Biochemist: What are we starting from?

The target, a thioesterase family protein: MARLALTLPDCNLFSTELPVRIRDINYGQHLSNDALMAMLHEARMQWLQSQGFESELRIGDKGLIMADAAIVFGNEAFYGDVLRIRLGAAEISRASFELYYDVSQQTRTIAQAKTTMVAYDYQRQQICSLPPALRTALERQGLEK

The starting antibody Fv: VH: QVQLQESGPGLVKPSETLSLTCTVSGFSLKSADWHWVRQAPGKGLEWLGVIINTRLTVYNTPFTSRLTISVDTSKNQFSLKLSSVTAADTAVYYCARDKDDGFDHWGQGTLVTVSS VL: EIVLTQSPDFQSVTPKEKVTITCRASQSVEKDLHWYQQKPDQSPKLLIKHASKSASGIPSRFSGSGSGTDFTLTINSLEAEDAATYYCQQSVIMPFTFGQGTKLEIK

Co-folded model of the target and the binder:
């Protein structure tokens, strides 16, 4: 069985910091896997809002769906830690892109992740081309926060 | 330089499966959406389907029950299988890259004839 | 599905004339309308993308305009090598669709 491996691009699209809350802790007293997924989602939402989009469901008259996700875990995180989440975009096509997540605490890697995002027309309920404003935001390679 | 090349049998018997492979060089499959388009002799272009970023397939409505598009990322290839063919499936088949606007690279096309 | 209807189906033209080909969409395709040239026994070649942007290496005599449902491809001074079939294609929503084609011949 092949090991999952991720090669991250430069994660210069967006950066945010999120605290690990008591509700995020599993029975083993560290950050749970489902809580990490929720933090990745929060970071993605903050990025979209920083670009003037309302949400994943409303980027103009279009939105996004997730085709897949992959996570490689590193060091554990604990209640009270503040995690930095840096985003990078890569593999941008007409209808899709890869969003990469570098989750760290200071110099320690907590996790690295990737989600495949696909443009979606919720009114027509069909896959569509990336909205031009979103493509422009993806191709902007600086930190916003 | 990005290049696409279709390969596969040029003759297929009715009711059998048409199978084609597009070999891509100079570009990773993961960085684009990859399409199949066909053209019956003397006719216009017909979009068959796409594999988006090697993850998700979308097929044109008439083909949803017969068409499969798949990838082999280790060979940088994507493929088309069309089952239960008839003479109406005789066409030149093209693979095409969709990176950011329009189909900017096309294979040379391969004629597939459905005949006994 | 979005139907694209081109006009005319066929046109015989004289070199150096201005040629106009239209493409009408059954519903708005915004600016996600592309034009291709196909010469006999060749693969299609992208000419115009996003309604009005020239693809790489395309002569300046080719131009496109329009948005929404009505689009135009213009060849300002036709050359003999422009004899081909021209297709519009929308990419606003899947399934992607092509117009039926417009064949240009030289008189």
């Amino acid at each position: 069985m092949a090991r999952l491996a991720l090669t991250l691009p430069d994660c210069n699209l967006f950066s945010t910091e999120l605290p690990v809350r008591i509700r995020d802790i599993n029975y083993g007293q560290h950050l749970s896997n489902d809580a990490l997924m929720a933090m990745l989602h929060e970071a993605r939402m903050q990025w979209l809002q920083s670009q003037g989009f309302e949400s994943e469901l409303r980027i103009g008259d279009k939105g996004l769906i997730m085709a897949d996700a992959a996570i490689v875990f590193g060091n554990e995180a604990f209640y009270g830690d503040v995690l930095r989440i840096r985003l990078g975009a890569a593999e941008i096509s007409r209808a899709s892109f890869e969003l990469y997540y570098d989750v760290s605490q200071q110099t320690r890697t907590i996790a690295q992740a990737k989600t495949t995002m696909v443009a979606y027309d919720y009114q027509r309920q069909q896959i569509c081309s990336l909205p031009p404003a979103l493509r422009t935001a993806l191709e902007r390679q600086g930190l916003e926060k | 330089q990005v290049q696409l090349q279709e390969s596969g049998p040029g003759l297929v018997k009715p009711s059998e499966t048409l199978s084609l492979t597009c070999t891509v060089s100079g570009f990773s499959l993961k960085s684009a959406d990859w399409h199949w388009v066909r053209q019956a002799p003397g006719k216009g272009l017909e979009w068959l389907g796409v594999i988006i970023n090697t993850r998700l397939t979308v097929y044109n409505t008439p083909f949803t029950s017969r068409l499969t598009i798949s990838v082999d990322t280790s060979k940088n290839q994507f493929s088309l299988k069309l089952s239960s063919v008839t003479a109406a499936d005789t066409a030149v088949y093209y693979c095409a890259r969709d990176k950011d606007d329009g189909f900017d690279h096309w294979g040379q096309g391969t004629l597939v004839t459905v005949s006994s | 599905e979005i139907v694209l209807t081109q006009s005319p189906d066929f046109q015989s033209v004289t070199p150096k004339e201005k040629v106009t080909i239209t493409c009408r969409a059954s519903q708005s395709v915004e600016k996600d309308l592309h034009w291709y040239q196909q010469k006999p026994d060749q693969s299609p070649k992208l000419l115009i993308k996003h309604a009005s942007k020239s693809a790489s290496g395309i002569p300046s005599r080719f131009s496109g305009s329009g948005s929404g449902t009505d689009f135009t491809l213009t060849i300002n001074s036709l050359e003999a090598e422009d004899a081909a079939t021209y297709y519009c294609q929308q990419s606003v929503i899947m399934p992607f669709t092509f117009g039926q084609g417009t064949k240009l011949e030289i008189k």

Structural biologist: The Fv sits over the target's Glu91 to Ala95 loop, nearby strands, and the stretch from Asp121 to Ser129. All structures and binding effects here are computed predictions, not laboratory measurements. Numbering is sequential along each chain. Binder residues are marked VH or VL; the rest are the target's.

Biochemist: The start is our reference until something beats it. What about VH Ser31 to Leu, VH Asp101 to Gly and VL Val92 to Leu together?

Structural biologist: VH Ser31 hydrogen-bonds to Glu91, VH Asp101 grazes Arg94, and VL Val92 brushes Cys128 and Ser129. Predicted affinity decreases. VL Leu92 gains a backbone bond with Ser129, but VH Leu31 merely rests against Glu91, and VL Ser91 releases Arg94. The lost polar contacts may outweigh the gain.

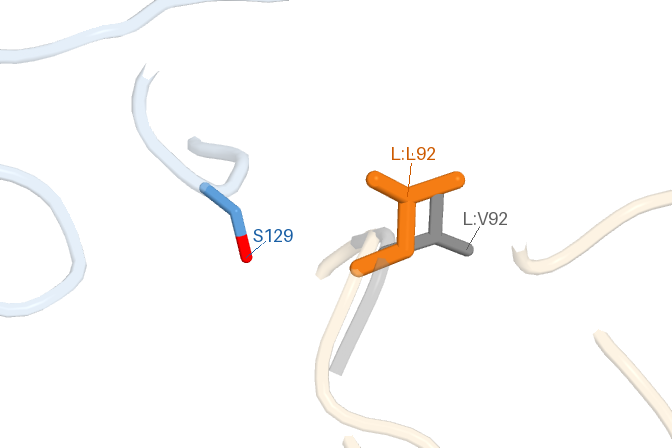
VL Val92 to Leu beside Ser129, with the old side chain gray, the new one orange and target residues blue. Here and below, any dashes link polar atoms that lie close in one sampled model; a bond that most other predictions lack is treated as absent in the text.

Biochemist: And VH Arg55 to Val, in CDR-H2?

Structural biologist: The arginine forms a salt bridge with Asp68 but lies near the positive Lys114. Predicted affinity rises sharply, and this becomes the reference. Valine fits against Asp68 and Thr116, while VH Asn53 and VH Leu56 gain contacts. Relieving repulsion and bulk probably repays the lost bridge.

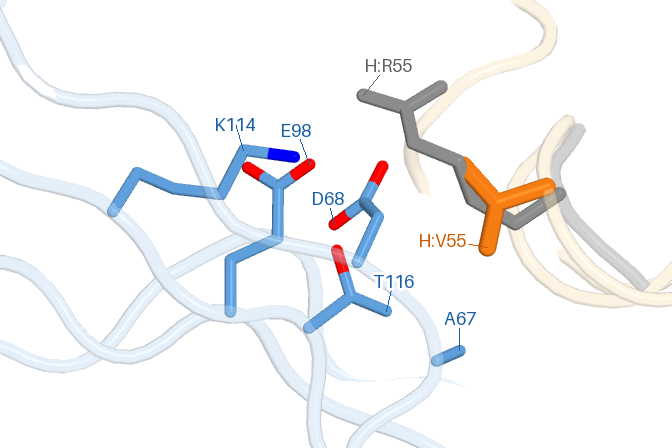
VH Arg55 to Val, with Asp68, Lys114 and Thr116.

Biochemist: What about VH Asp98 to Glu, VL His34 to Asp and VL Ser91 to Trp?

Structural biologist: All three meet Arg94, by a salt bridge, a glancing contact and a hydrogen bond respectively; the serine's backbone also bonds to Ser129. This is a much poorer predicted binder. Glutamate keeps the bridge, but both VL positions leave Arg94, and tryptophan simply lies against Ser129. Its bulk may be responsible, though it isn't isolated.

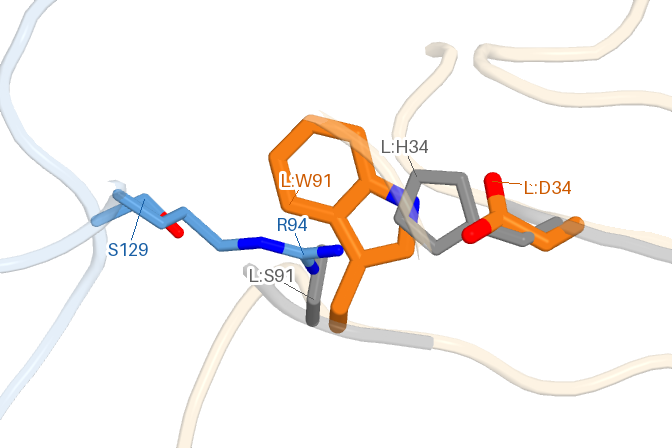
VL Ser91 to Trp and VL His34 to Asp, with Arg94 and Ser129.

Biochemist: Take VH Ser31 to Arg, VH Asp33 to Glu and VH Asp98 to Glu.

Structural biologist: The originals bond to Glu91, to Ser93 and the Ala95 backbone, and to Arg94, respectively. The combination is expected to reduce affinity. VH Glu33 adds a salt bridge to Arg94, but bonds to the Glu91 and Ile92 backbones disappear elsewhere. Longer side chains may displace their neighbors.

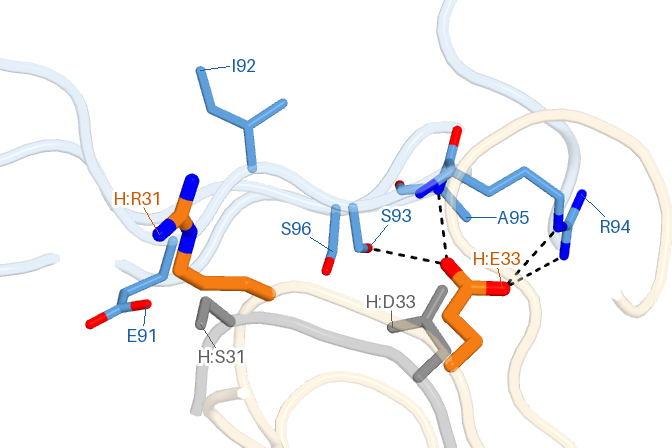
VH Asp33 to Glu and VH Ser31 to Arg, along Glu91 through Ser96.

Biochemist: How does VH Ile52 to Glu fare?

Structural biologist: The isoleucine lies against Val118 and Ile127. Predicted affinity falls steeply. The complex cannot be placed with confidence, so the new contacts are unknown, but burying a charge against hydrophobic residues is probably costly.

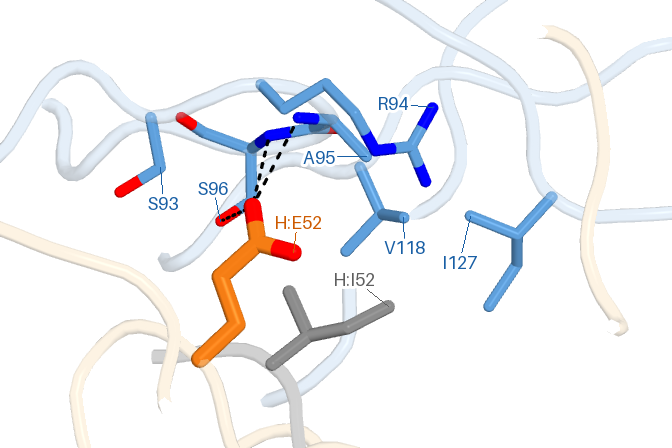
VH Ile52 to Glu, with Ala95, Val118 and Ile127.

Biochemist: And VH Ser31 to Gly, in CDR-H1?

Structural biologist: That removes the hydroxyl bonded to Glu91. The edit is computed to be favorable and joins the reference. Glycine hardly meets the target, but VH Ile52 now reaches Ala95 and VH Asn53 bonds to Ser96. Removing the side chain may let these neighbors settle closer.

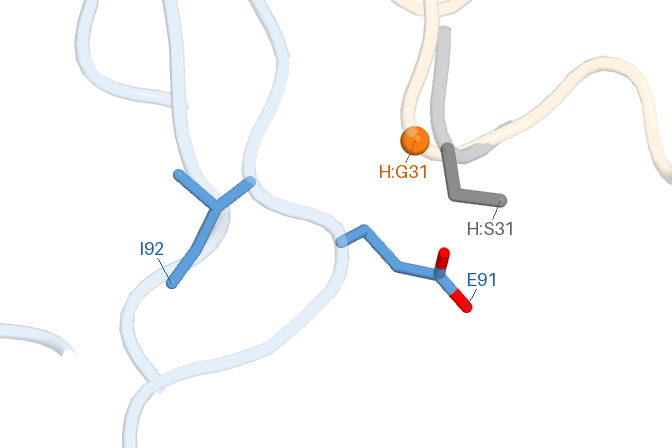
VH Ser31 to Gly, beside Glu91 and Ile92.

Biochemist: What does VH Asp98 to Tyr do, in CDR-H3?

Structural biologist: The aspartate pairs with Arg94. Predicted affinity decreases greatly. Tyrosine still touches Arg94, without the salt bridge, while VH Asp33 and VH Ile52 lose contacts with Ala95. The ring probably crowds the target loop.

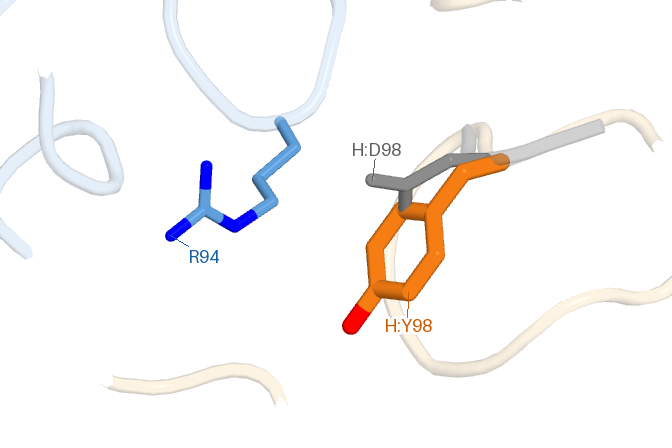
VH Asp98 to Tyr, beside Arg94.

Biochemist: Consider VH Asp98 to Thr, VH Asp100 to Tyr and VL Val92 to Leu.

Structural biologist: The aspartates form salt bridges with Arg94 and Arg135 respectively, and in this reference the valine shares a backbone bond with Ser129. Predicted affinity increases, so all three carry forward. Both bridges give way to packing, leucine keeps the backbone bond, and VH Asp33 gains one to the Arg94 backbone. Fit may matter more than charge here, though no edit can take sole credit.

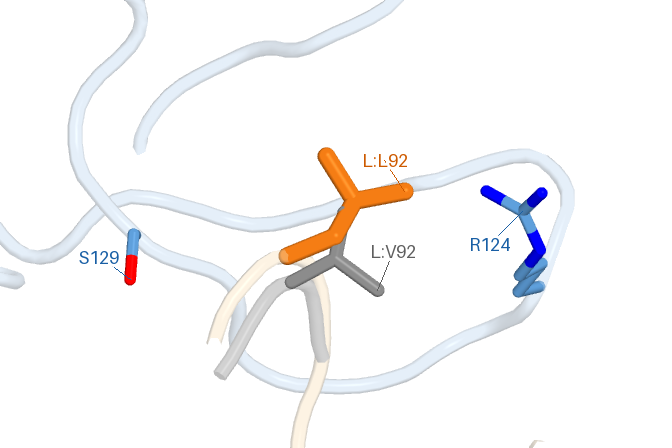
VL Val92 to Leu, with Arg124 and Ser129.

Biochemist: What about VH Lys30 to Arg, VH Asp33 to Glu and VL Ile93 to Leu?

Structural biologist: The lysine touches Glu91 and pairs with Glu98. The aspartate bonds to Ser93 and the backbones of Arg94 and Ala95, and the isoleucine meets Asp121, Arg124 and Gln126. The variant is a poorer predicted binder. Arginine keeps both partners, and leucine swaps Gln126 for Cys128. Glutamate exchanges the loop hydrogen bonds for an Arg94 salt bridge, plausibly a bad trade.

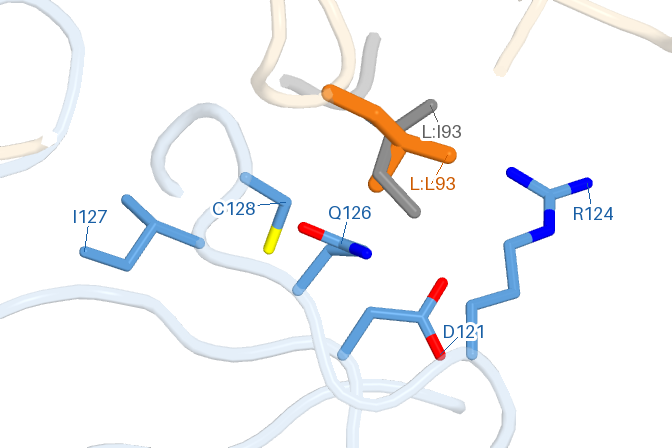
VL Ile93 to Leu, with Asp121, Arg124, Gln126 and Cys128.

Biochemist: And VH Asp33 to Glu with VH Tyr100 to Gln and VL Ile93 to Val?

Structural biologist: The tyrosine rests on Arg135; the other two sit as just described. This set is computed to be unfavorable. Glutamine still meets Arg135 and valine trades Asp121 for Cys128. Glutamate bridges to Arg94 but loses Ser93, and VH Asn53 loses hydrogen bonds, again suggesting that the longer acid disturbs its surroundings.

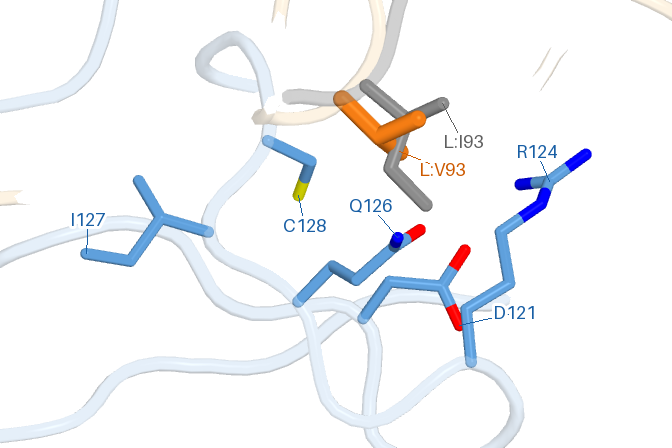
VL Ile93 to Val, with Asp121, Arg124, Gln126 and Cys128.

Biochemist: What happens with VH Asp101 to Val?

Structural biologist: This residue now bonds to Arg94 through its own backbone. The edit is expected to reduce affinity greatly. Valine makes no lasting target contact, and CDR-H2 loses packing against Asp68 and Ile127. The aspartate may help hold CDR-H3 in shape.

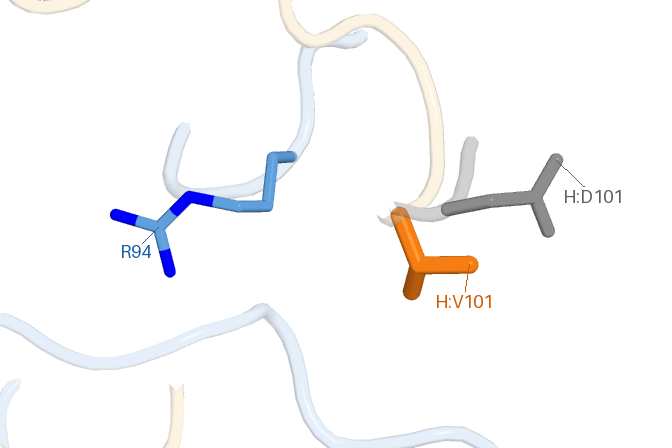
VH Asp101 to Val, with Arg94.

Biochemist: And VH Thr98 to Arg?

Structural biologist: The threonine sits against Arg94. Predicted affinity falls a long way. The new arginine brings a like charge beside Arg94, and VH Asp33 loses its hydrogen bonds to the loop. Repulsion probably compounds the crowding suspected with tyrosine.

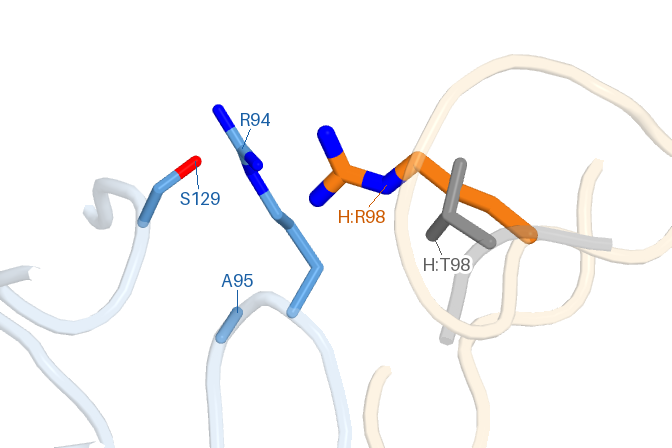
VH Thr98 to Arg, with Arg94, Ala95 and Ser129.

Biochemist: How about VL Leu92 to Tyr, in CDR-L3?

Structural biologist: The leucine bonds to Ser129, backbone to backbone. The change is computed to be strongly unfavorable. Tyrosine loses that bond and only skims Arg124, so accommodating the ring may pull the backbone out of position.

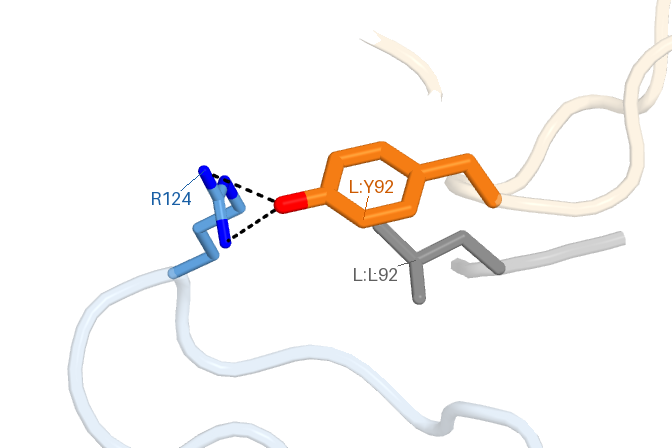
VL Leu92 to Tyr, near Arg124.

Biochemist: Take VH Lys30 to Arg, VH Asp33 to Glu and VH Lys99 to Ser.

Structural biologist: The first two hold Glu98 and the target loop. VH Lys99 bonds to the Ile92 backbone and uses its own backbone to engage Arg94 and Arg135. This is a far poorer predicted binder. Arginine gains bonds to Glu91 and the target's Tyr100, but glutamate loses Ser93 and serine only grazes Arg94. Losing the VH Lys99 bonds probably adds to the cost.

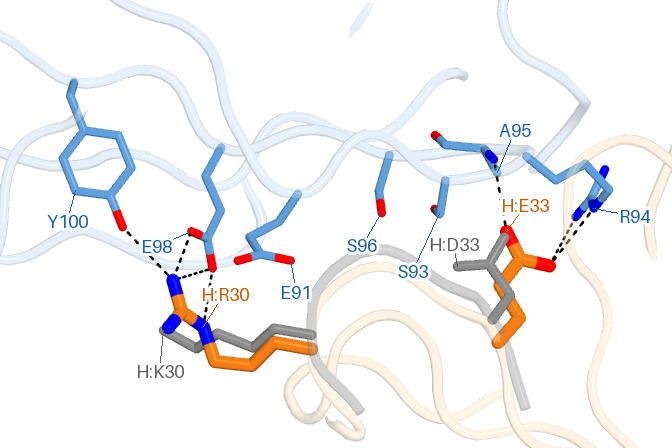
VH Asp33 to Glu and VH Lys30 to Arg, with the target's Glu91, Arg94, Glu98 and Tyr100.

Biochemist: What about the reversal, VL Leu92 to Val?

Structural biologist: The leucine's contact is that Ser129 backbone bond. Predicted affinity is essentially unchanged, and the reference keeps leucine. Valine makes the same bond, which suggests that the earlier gain comes from one or both edits at VH positions 98 and 100.

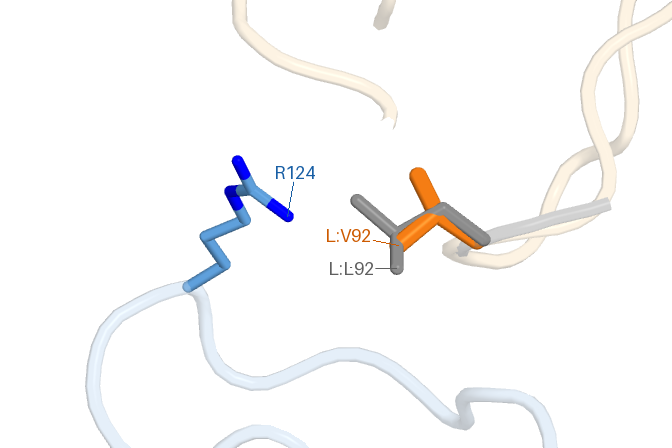
VL Leu92 to Val, near Arg124.

Biochemist: And VH Lys30 to Arg and VH Asp33 to Glu, with VH Lys99 to Gln?

Structural biologist: The originals again engage Glu98, the target loop and Arg135. Predicted affinity decreases, though less than with serine. Glutamine preserves the backbone bond with Arg94, which may explain the milder loss, but drops those to Ile92 and Arg135.

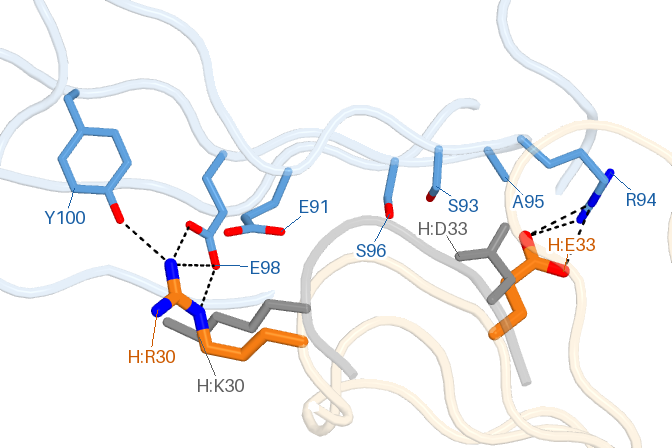
VH Lys30 to Arg and VH Asp33 to Glu, with Glu91, Ser93, Arg94 and Glu98.

Biochemist: What does VH Leu56 to Val do?

Structural biologist: The leucine covers Val118 and Ile127. Predicted affinity holds about steady, and the reference stays. Valine scarcely reaches either residue, so the contacts don't explain the tolerance.

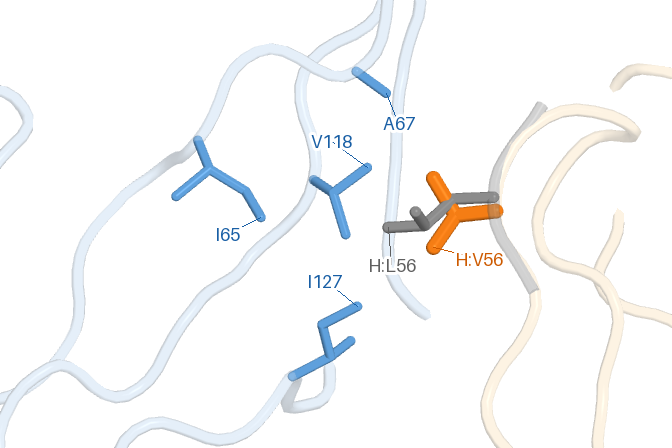
VH Leu56 to Val, with Ile65, Ala67, Val118 and Ile127.

Biochemist: Which design comes out best overall?

Structural biologist: The one carrying VH Ser31 to Gly, VH Arg55 to Val, VH Asp98 to Thr, VH Asp100 to Tyr and VL Val92 to Leu. It is a far better predicted binder than the start, with a confidently modelled interface.

Its sequence: VH: QVQLQESGPGLVKPSETLSLTCTVSGFSLKGADWHWVRQAPGKGLEWLGVIINTVLTVYNTPFTSRLTISVDTSKNQFSLKLSSVTAADTAVYYCARTKYDGFDHWGQGTLVTVSS VL: EIVLTQSPDFQSVTPKEKVTITCRASQSVEKDLHWYQQKPDQSPKLLIKHASKSASGIPSRFSGSGSGTDFTLTINSLEAEDAATYYCQQSLIMPFTFGQGTKLEIK

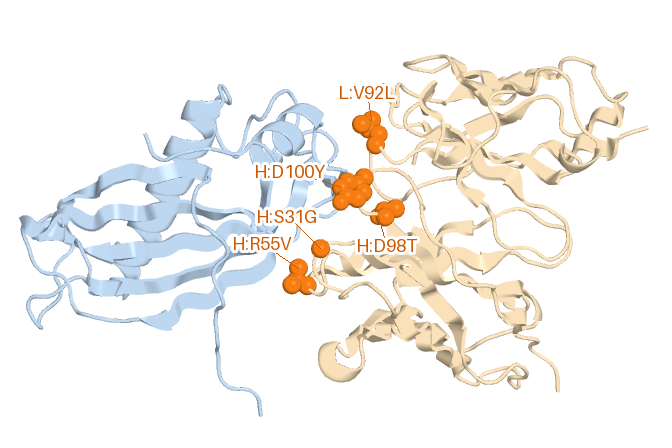
The final complex, with the target pale blue, the binder pale orange and side chains that differ from the start as orange spheres.

Biochemist: So what does this target want from a binder?

Structural biologist: The predictions favor a close, hydrogen-bonded fit around the Arg94 loop, using VH Asp33, VH Lys99 and VH Asp101, with glycine at VH 31 and a compact residue such as threonine at VH 98. They favor hydrophobic side chains in CDR-H2: isoleucine at VH 52 against Ile127, and valine at VH 55 against Asp68 and Thr116. Leucine and valine serve about equally at VH 56, and also at VL 92, whose backbone holds Ser129.

They disfavor arginine at VH 55 or VH 98, where it faces a like charge, an acid at VH 52, and tyrosine at VH 98 or VL 92. Every variant with glutamate at VH 33 is also a poorer predicted binder despite an added salt bridge, though that edit never appears alone. On this surface, preserving fit and backbone hydrogen bonds appears to matter more than adding charge pairs.